Design review of a minibinder against a bacterial biotin ligase

The target is biotin--[biotin carboxyl-carrier protein] ligase from Bacilli, the enzyme that attaches biotin to its carrier protein. The site covers an exposed strand and the loops around it.

Target sequence: MNDKLEKSIILQKNPWLTDVKIVAESESTQKDAKLDGQENCLYLTERQNKTYGRFGRQYFAAPSGGIYMSLSLKPKVELEKLPEFTLLTGAAIVSAIEKLTDKKPQIKWVNDIYLDDKKFVGILAETSLNPTQEAQVIIGVGINFSISQFPTEIEERATSLFYNEQANISRSELIAKIWSEFHRLSEGSFFEIYKSHSFILGKQVEFVQSGQTFSGRATDLTPKGELIVNLDNGQQKILSSGEISLKKWT

Starting binder, 66 residues: QFISISSNKTIEEYKKPIYEFKDKEDKLKIAKAILKVNPVIILDEEGDREKLLKEFEELIKEIEKS

Predicted complex (target, then binder):
């Protein structure tokens, strides 16, 4: 594979980044970002040994054909005005892909992106605070870019942006576009992009709280990106996070 | 020091590091800050915002009494 990560391509299109740090191999770019902590710095690896999703679950990380990156931010706005970084990042990714390709990615609330009903992107935004209310944000993104072989356990649910086809863009070009869209959308409006790509709206979903299974129709997102579910019993629940399952695909 | 306030933890796992601050005032500041950033916080596996708010309000009262 001749698709080597090139930091100059990324930095040239993203002058707001202080650096792009690329290593040949890492256990986790999320850990690399936490340890180094440079403001507006992107951490990349050619190969990642582990990928962590929400709730501590490990996901498959391919030996080649993936993108594994983490962005370190130190936002200087009031805490009440921090954007929901998971939603912003999701909007940036789908916008970048639609601008660079003819693909039509879709978002599964909160942090997963799908193509052809299979997942190819995971997002993990971690926010930390200190007592003086300074924020540190580490945004991790894993993308199956051109991975063609998945473990049997997940092959029916996983795909790549360029699955069994030749990519017409490099990984560095996609990365550069994602973070330029992130920056642009951070200064504007990203909510309608996120919402318009959220394929679960209007669908019957299930979720679990305190050991109880709830079922209802996912009807909308609040302005802050929480999922509104009209339960079958007539009550409404608003979810700030969690994992939902589609009950019916229609 | 910094305490994580977003996803991948239970409510109890978010509360535990707050107790490790030595200064009562710092404990209160960070616990109250979590309530302010609700729009950007994905704190718990189940996404039960009402439970989260109640647990942190109770934590603040406990710290104030200590």
């Amino acid at each position: 594979m001749n698709d080597k990560l090139e930091k100059s391509i990324i930095l040239q299109k993203n002058p707001w980044l202080t650096d792009v740090k690329i290593v040949a191999e890492s256990e986790s770019t999320q850990k690399d970002a936490k340890l180094d902590g440079q403001e507006n710095c992107l951490y990349l690896t050619e190969r990642q040994n582990k990928t962590y999703g929400r709730f501590g679950r490990q996901y498959f990380a391919a030996p080649s054909g993936g993108i594994y990156m983490s962005l370190s931010l130190k936002p200087k706005v009031e805490l009440e005005k921090l954007p929901e970084f998971t939603l912003l990042t999701g909007a940036a990714i789908v916008s970048a892909i639609e601008k660079l390709t003819d693909k039509k990615p879709q978002i599964k609330w909160v942090n997963d992106i799908y193509l052809d009903d299979k997942k190819f992107v995971g997002i993990l935004a971690e926010t930390s605070l200190n007592p003086t209310q300074e924020a540190q944000v580490i945004i991790g993104v894993g993308i199956n870019f051109s991975i063609s072989q998945f473990p049997t356990e997940i092959e029916e649910r996983a795909t790549s942006l360029f699955y069994n086809e030749q990519a017409n863009i490099s990984r560095s070009e996609l990365i550069a576009k994602i973070w330029s869209e992130f920056h642009r959308l951070s200064e504007g409006s990203f909510f309608e992009i996120y919402k318009s790509h959220s394929f679960i709206l209007g669908k019957q979903v299930e979720f679990v709280q305190s050991g109880q299974t709830f079922s209802g129709r996912a009807t909308d997102l609040t302005p802050k990106g929480e999922l509104i579910v009209n339960l079958d019993n007539g009550q409404q629940k608003i979810l700030s996070s969690g994992e939902i399952s589609l009950k019916k695909w229609t | 020091q910094f305490i994580s306030i977003s996803s991948n933890k239970t409510i109890e796992e978010y509360k535990k590091p707050i107790y490790e601050f030595k200064d009562k005032e710092d404990k209160l500041k960070i616990a109250k800050a979590i309530l302010k950033v609700n729009p950007v916080i994905i704190l718990d596996e189940e996404g039960d915002r009402e439970k989260l708010l109640k647990e942190f309000e109770e934590l603040i009262k406990e710290i104030e009494k200590s």

The binder's N-terminal loop pairs its backbone with target T127 and L129, its second helix rests against target P131 and Q133, and the following loop reaches target Q209, S240 and S241. All structures and binding effects described here are computed, not measured. Each variant is made from the best design so far and compared with it.

I42->N replaces a binder loop residue that only grazes target S241. The variant ranks worse, and no reliable pose emerges. So faint a contact does not explain the loss.

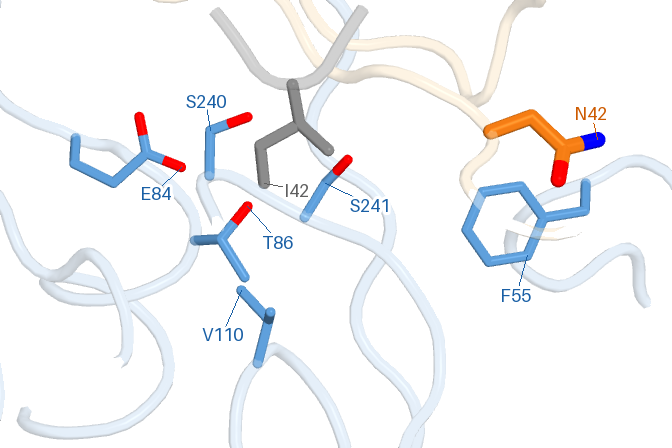
I42->N is overlaid on the earlier pose near target F55, V110 and S241, with the old side chain gray, the new one orange and target residues blue. Each close-up shows one of several predicted models, with close polar atoms joined by dashes; only those that persist from model to model count as bonds in the text.

G47->Q adds a side chain where the binder's backbone hydrogen-bonds with target S240. Computed binding goes down. The new contacts are uncertain, but the loop may need glycine's small size or flexibility to approach this closely.

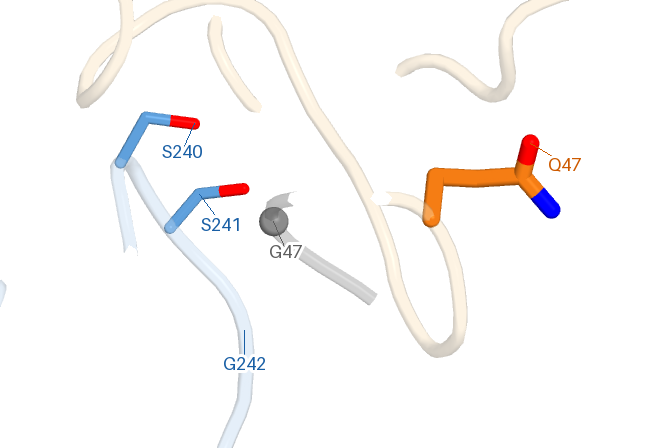
G47->Q is overlaid on the earlier pose beside target S240, S241 and G242.

L43->I alters a loop residue in light contact with target S241. Predicted affinity is lower, with no dependable placement of the binder. Isoleucine branches next to the backbone, which may constrain this loop unfavorably.

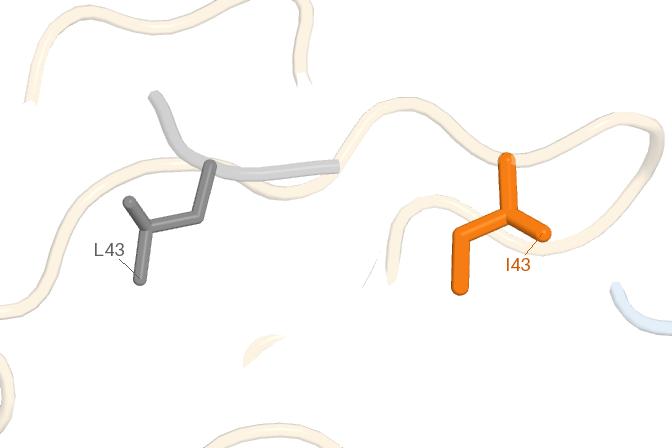
L43->I is overlaid on the earlier pose, with no target residue close enough to draw.

F21->Q + K29->R changes a loop residue and a second-helix residue that both lie against target P131. This variant ranks far worse, and its pose is unresolved. Aromatic rings often pack well against proline, so losing F21 may matter, though the arginine could contribute too.

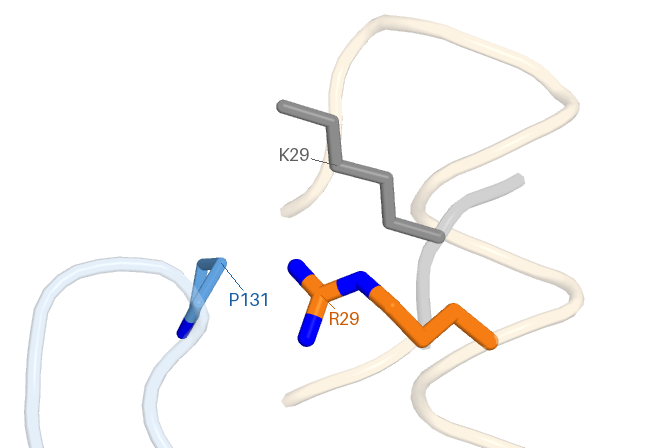
K29->R is shown beside target P131.

In I30->Y + A33->L + E45->S, the original isoleucine touches target L129 and N130, the alanine meets target Q133, and the glutamate lies against target F55. Computed binding drops sharply, leaving no trustworthy pose. The larger helix residues may crowd the target, but their effect cannot be separated from that of the serine.

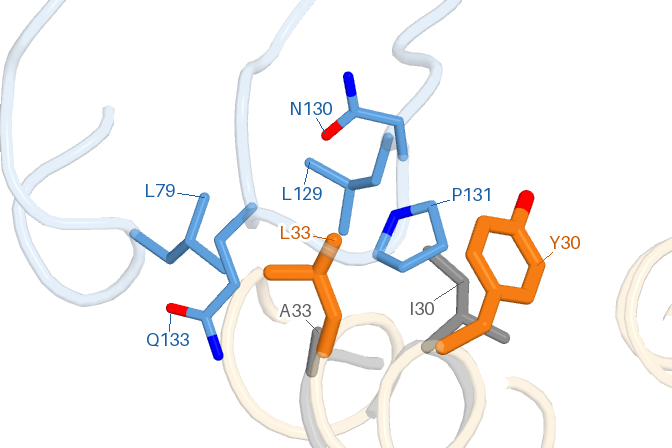
A33->L and I30->Y are overlaid on the earlier pose near target L129, N130 and Q133.

I30->L + I41->K + E46->R changes the same helix contact, a loop residue skimming target E84 and S240, and a glutamate hydrogen-bonded to target Q209 and S210. It is predicted to bind worse. Without a reliable pose, the altered shape and the added positive charge both remain possible causes.

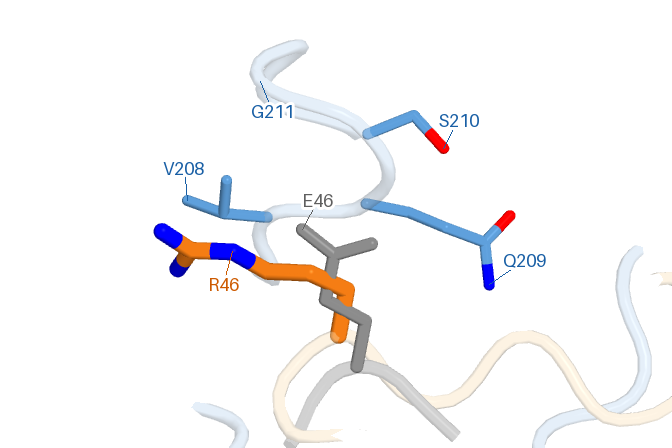
E46->R is shown with target V208, Q209, S210 and G211.

S4->A + I41->E + G47->A involves a serine brushing target T127 and S128, the isoleucine near target E84, and the glycine bonded to target S240. Predicted affinity is much lower, and the binder's position is uncertain. Repulsion from target E84 is plausible, as is a cost for again giving up G47.

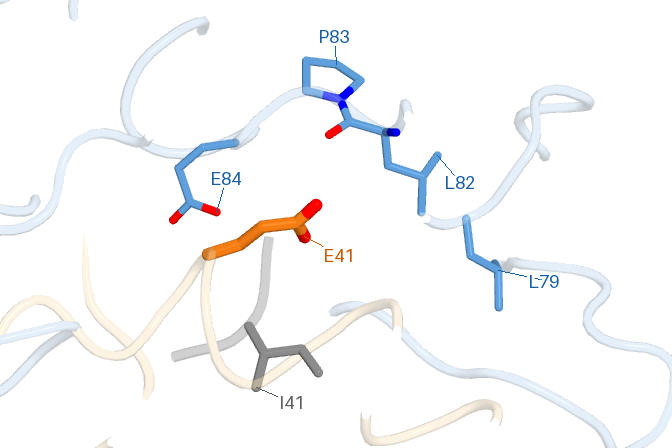
I41->E is overlaid on the earlier pose near target L79, L82, P83 and E84.

I42->F puts an aromatic ring at the position that grazes target S241. The design ranks worse and has no clear pose. Since asparagine also loses here, isoleucine's particular shape may help organize the loop.

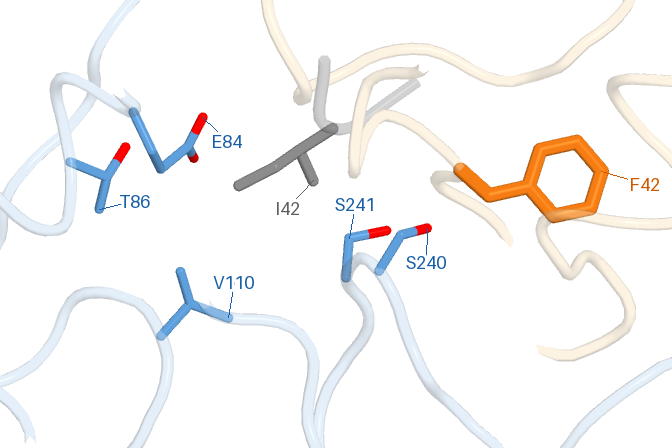
I42->F is overlaid on the earlier pose near target E84, V110 and S241.

I5->V + F21->Y shortens a side chain nestled against target T127 and L129 and adds a hydroxyl to the ring on target P131. Computed binding goes down steeply, and no pose can be trusted. Both replacements are conservative, which suggests a tight fit at one or both positions.

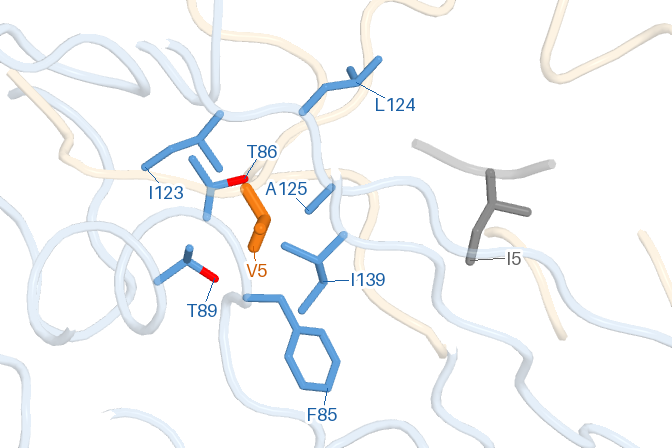
I5->V is overlaid on the earlier pose with target F85, I123, L124 and A125.

S7->E places an acid in the N-terminal loop, where serine makes only glancing contact with target R54 and L124. The variant ranks better and becomes the best design so far. Binder E7 sits near target E126, a like-charge pairing that does not explain the gain. Elsewhere, binder E46 acquires a hydrogen bond to target S210, so the benefit may be indirect.

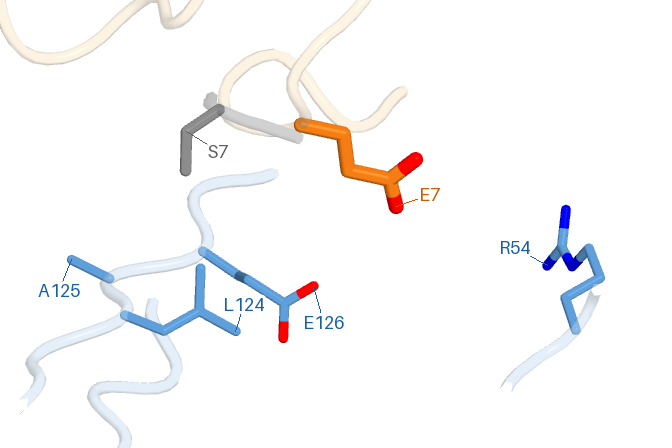
S7->E is shown with target R54, L124, A125 and E126.

I30->V trims the helix residue now resting on target L129, N130 and P131. It is predicted to bind far worse, with no settled pose. Valine probably leaves this patch underfilled, and the earlier losses involving leucine and tyrosine are consistent with a need for isoleucine's shape.

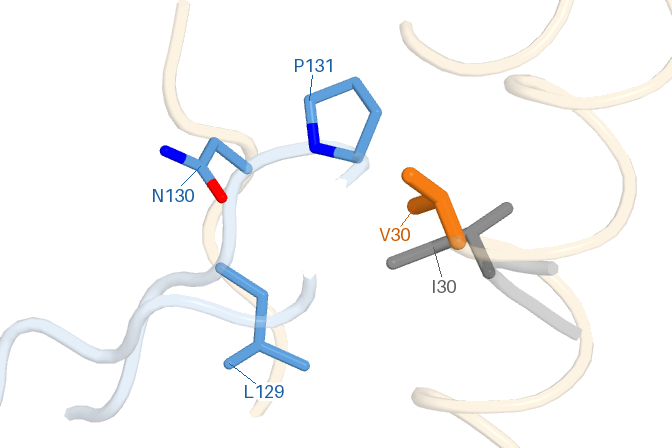
I30->V is shown against target L129, N130 and P131.

F2->W + K36->R + L43->W spans the interface. Binder F2 lies across target S128, L129, N130, E134 and Q136, K36 meets target L79, E80 and Q133, and L43 brushes target S241. Predicted affinity is higher, and all three replacements are carried forward. W2 keeps the old contacts and adds target A135, R36 adds a salt bridge to target E80, and W43 reaches target R54 and L124. The backbone of binder K29 gains a hydrogen bond to target Q133, while binder V40 leaves target G225. Broader aromatic surfaces and the charge pair probably help, though no replacement can be credited alone.

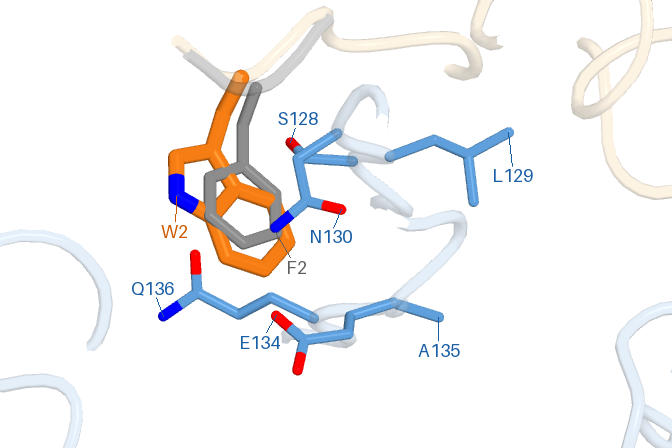
F2->W is shown with target S128, L129, N130, E134, A135 and Q136.

I41->M + I42->Q + D44->E reworks the loop after the second helix. Here I41 now sits against target L82, E84 and T127, I42 grazes target S241, and the backbone of D44 hydrogen-bonds to that serine. The variant ranks far worse. The pose shifts, leaving M41 just within reach of target S240 and S241, Q42 skimming target R54 and E243, and E44 without a stable partner. Contacts with target L79, Q133 and Q209 are also lost. Removing I42 is a plausible cause, given the earlier losses there.

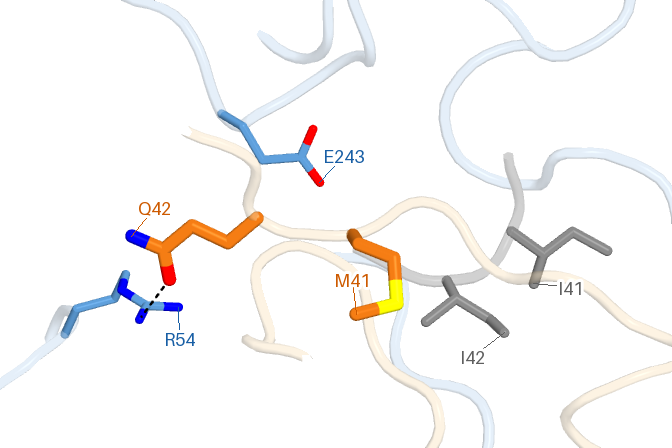
I41->M and I42->Q are shown near target R54 and E243, with the old binder overlaid on the new pose.

S4->K adds a positive charge where serine lightly touches target T127 and S128. Computed binding falls a long way. The lysine lands near target K34, and binder K29 and A33 lose contacts with target Q133. Repulsion may be unsettling the binder, even though its E7 is no longer close to target E126.

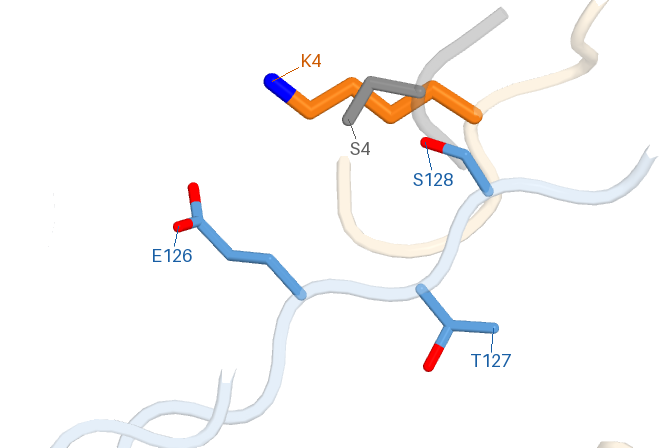
S4->K is shown beside target E126, T127 and S128.

F21->Q + I30->L + V37->A changes the nonpolar residues covering target P131, target L129 and N130, and target L79, respectively. Predicted affinity is far lower, and the pose is indeterminate. Lost hydrophobic packing is the likely reason, with each replacement's share unknown.

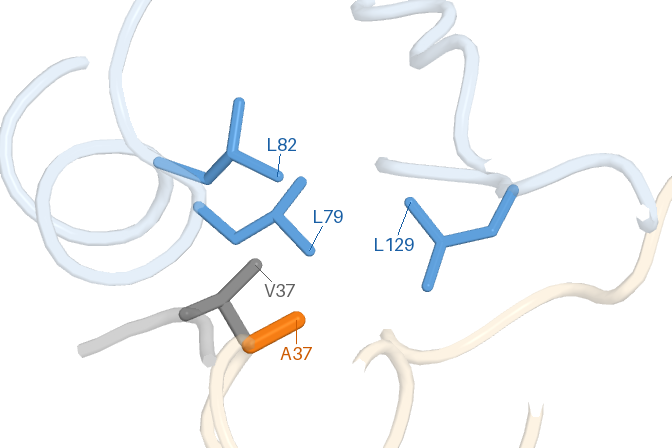
V37->A is shown with target L79, L82 and L129.

In S6->T + D26->S + E46->L, the original serine hydrogen-bonds to the backbone of target A125 and T127 and touches target E126. Binder D26 rests on target P131, and E46 bonds with target Q209 and S210. The design is predicted to bind much worse and cannot be placed reliably. Leucine cannot form side-chain hydrogen bonds and threonine may crowd the strand, but neither effect is isolated.

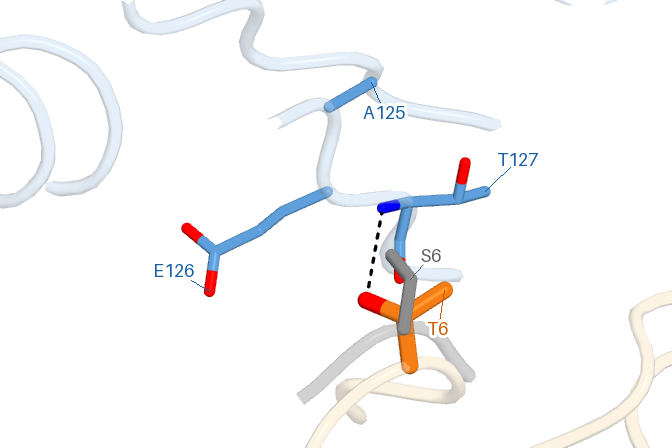
S6->T is shown against target A125, E126 and T127.

K29->N + D44->E replaces a helix lysine touching target P131 and Q133 and a loop aspartate whose backbone bonds to target S241. Computed binding goes up, and both replacements are kept. The new residues make the same contacts as the old ones. Elsewhere, binder V40, D48 and R49 gain packing against target G225, Q209 and S240, respectively, while V40 loses target E84, E46 loses packing on target S210, and G47 loses a hydrogen bond to target S240. The loop may settle more favorably, but these mixed changes give no clear explanation.

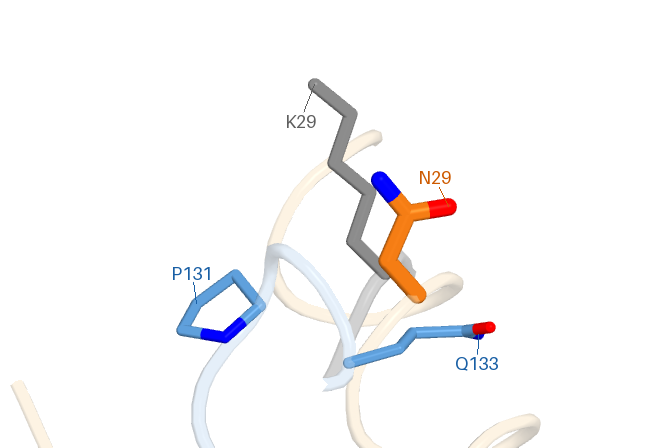
K29->N is shown with target P131 and Q133.

I41->M changes only the loop residue lying against target L82 and T127. The variant ranks better and is retained. M41 keeps those partners and adds target E84 and F85, probably because its flexible, unbranched chain reaches further into this largely nonpolar patch. Binder N29 gains a hydrogen bond to the backbone of target P131, and V40 and E46 recover their lost packing. Binder N38 loses a bond to target E84, and D48 and R49 give up their recent gains. Since M41 and E44 both appear in improved designs, I42->Q becomes the likeliest cause of their earlier joint loss.

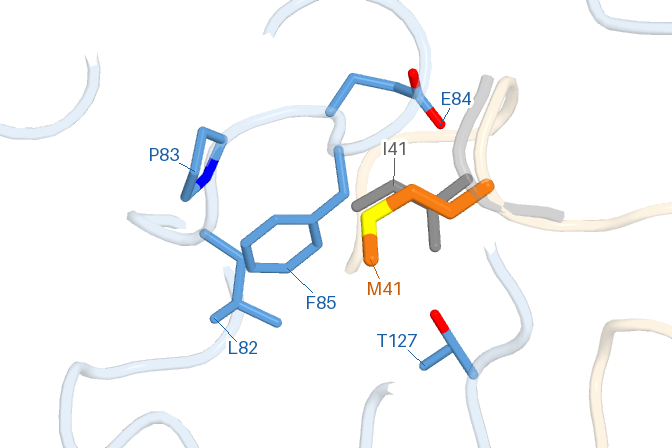
I41->M is shown with target L82, P83, E84, F85 and T127.

The best design overall carries F2->W + S7->E + K29->N + K36->R + I41->M + L43->W + D44->E. It ranks far better than the start, and its interface is predicted with confidence.

Final sequence: QWISISENKTIEEYKKPIYEFKDKEDKLNIAKAILRVNPVMIWEEEGDREKLLKEFEELIKEIEKS

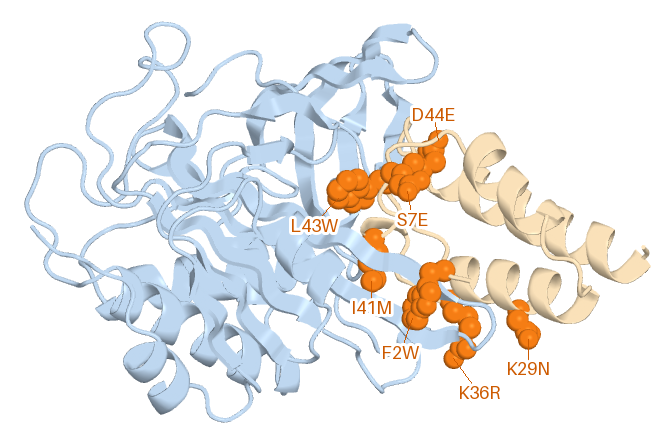
The final complex shows the target in pale blue and the binder in pale orange, with side chains that differ from the start as orange spheres.

The predictions favor a binder that pairs the backbone of I3 and I5 with target L129 and T127, with S6 bonding alongside and closely fitted nonpolar side chains nearby. Isoleucine at binder position 30 and methionine at 41 have support from single replacements, as does glutamate at 7, although its role is unclear. Support from combined replacements extends to tryptophans at 2 and 43, arginine at 36 facing target E78 and E80, phenylalanine at 21 and asparagine at 29 against target P131, and glutamate at 44.

They also favor keeping binder I42, which may shape its loop, and E46 and G47, which hydrogen-bond to target Q209, S210 and S240. The changes to avoid for predicted affinity are a shorter side chain at binder position 30, lysine at 4, isoleucine at 43 and an added side chain at 47. A charge at 41 is also suspect, though it appears only alongside other replacements.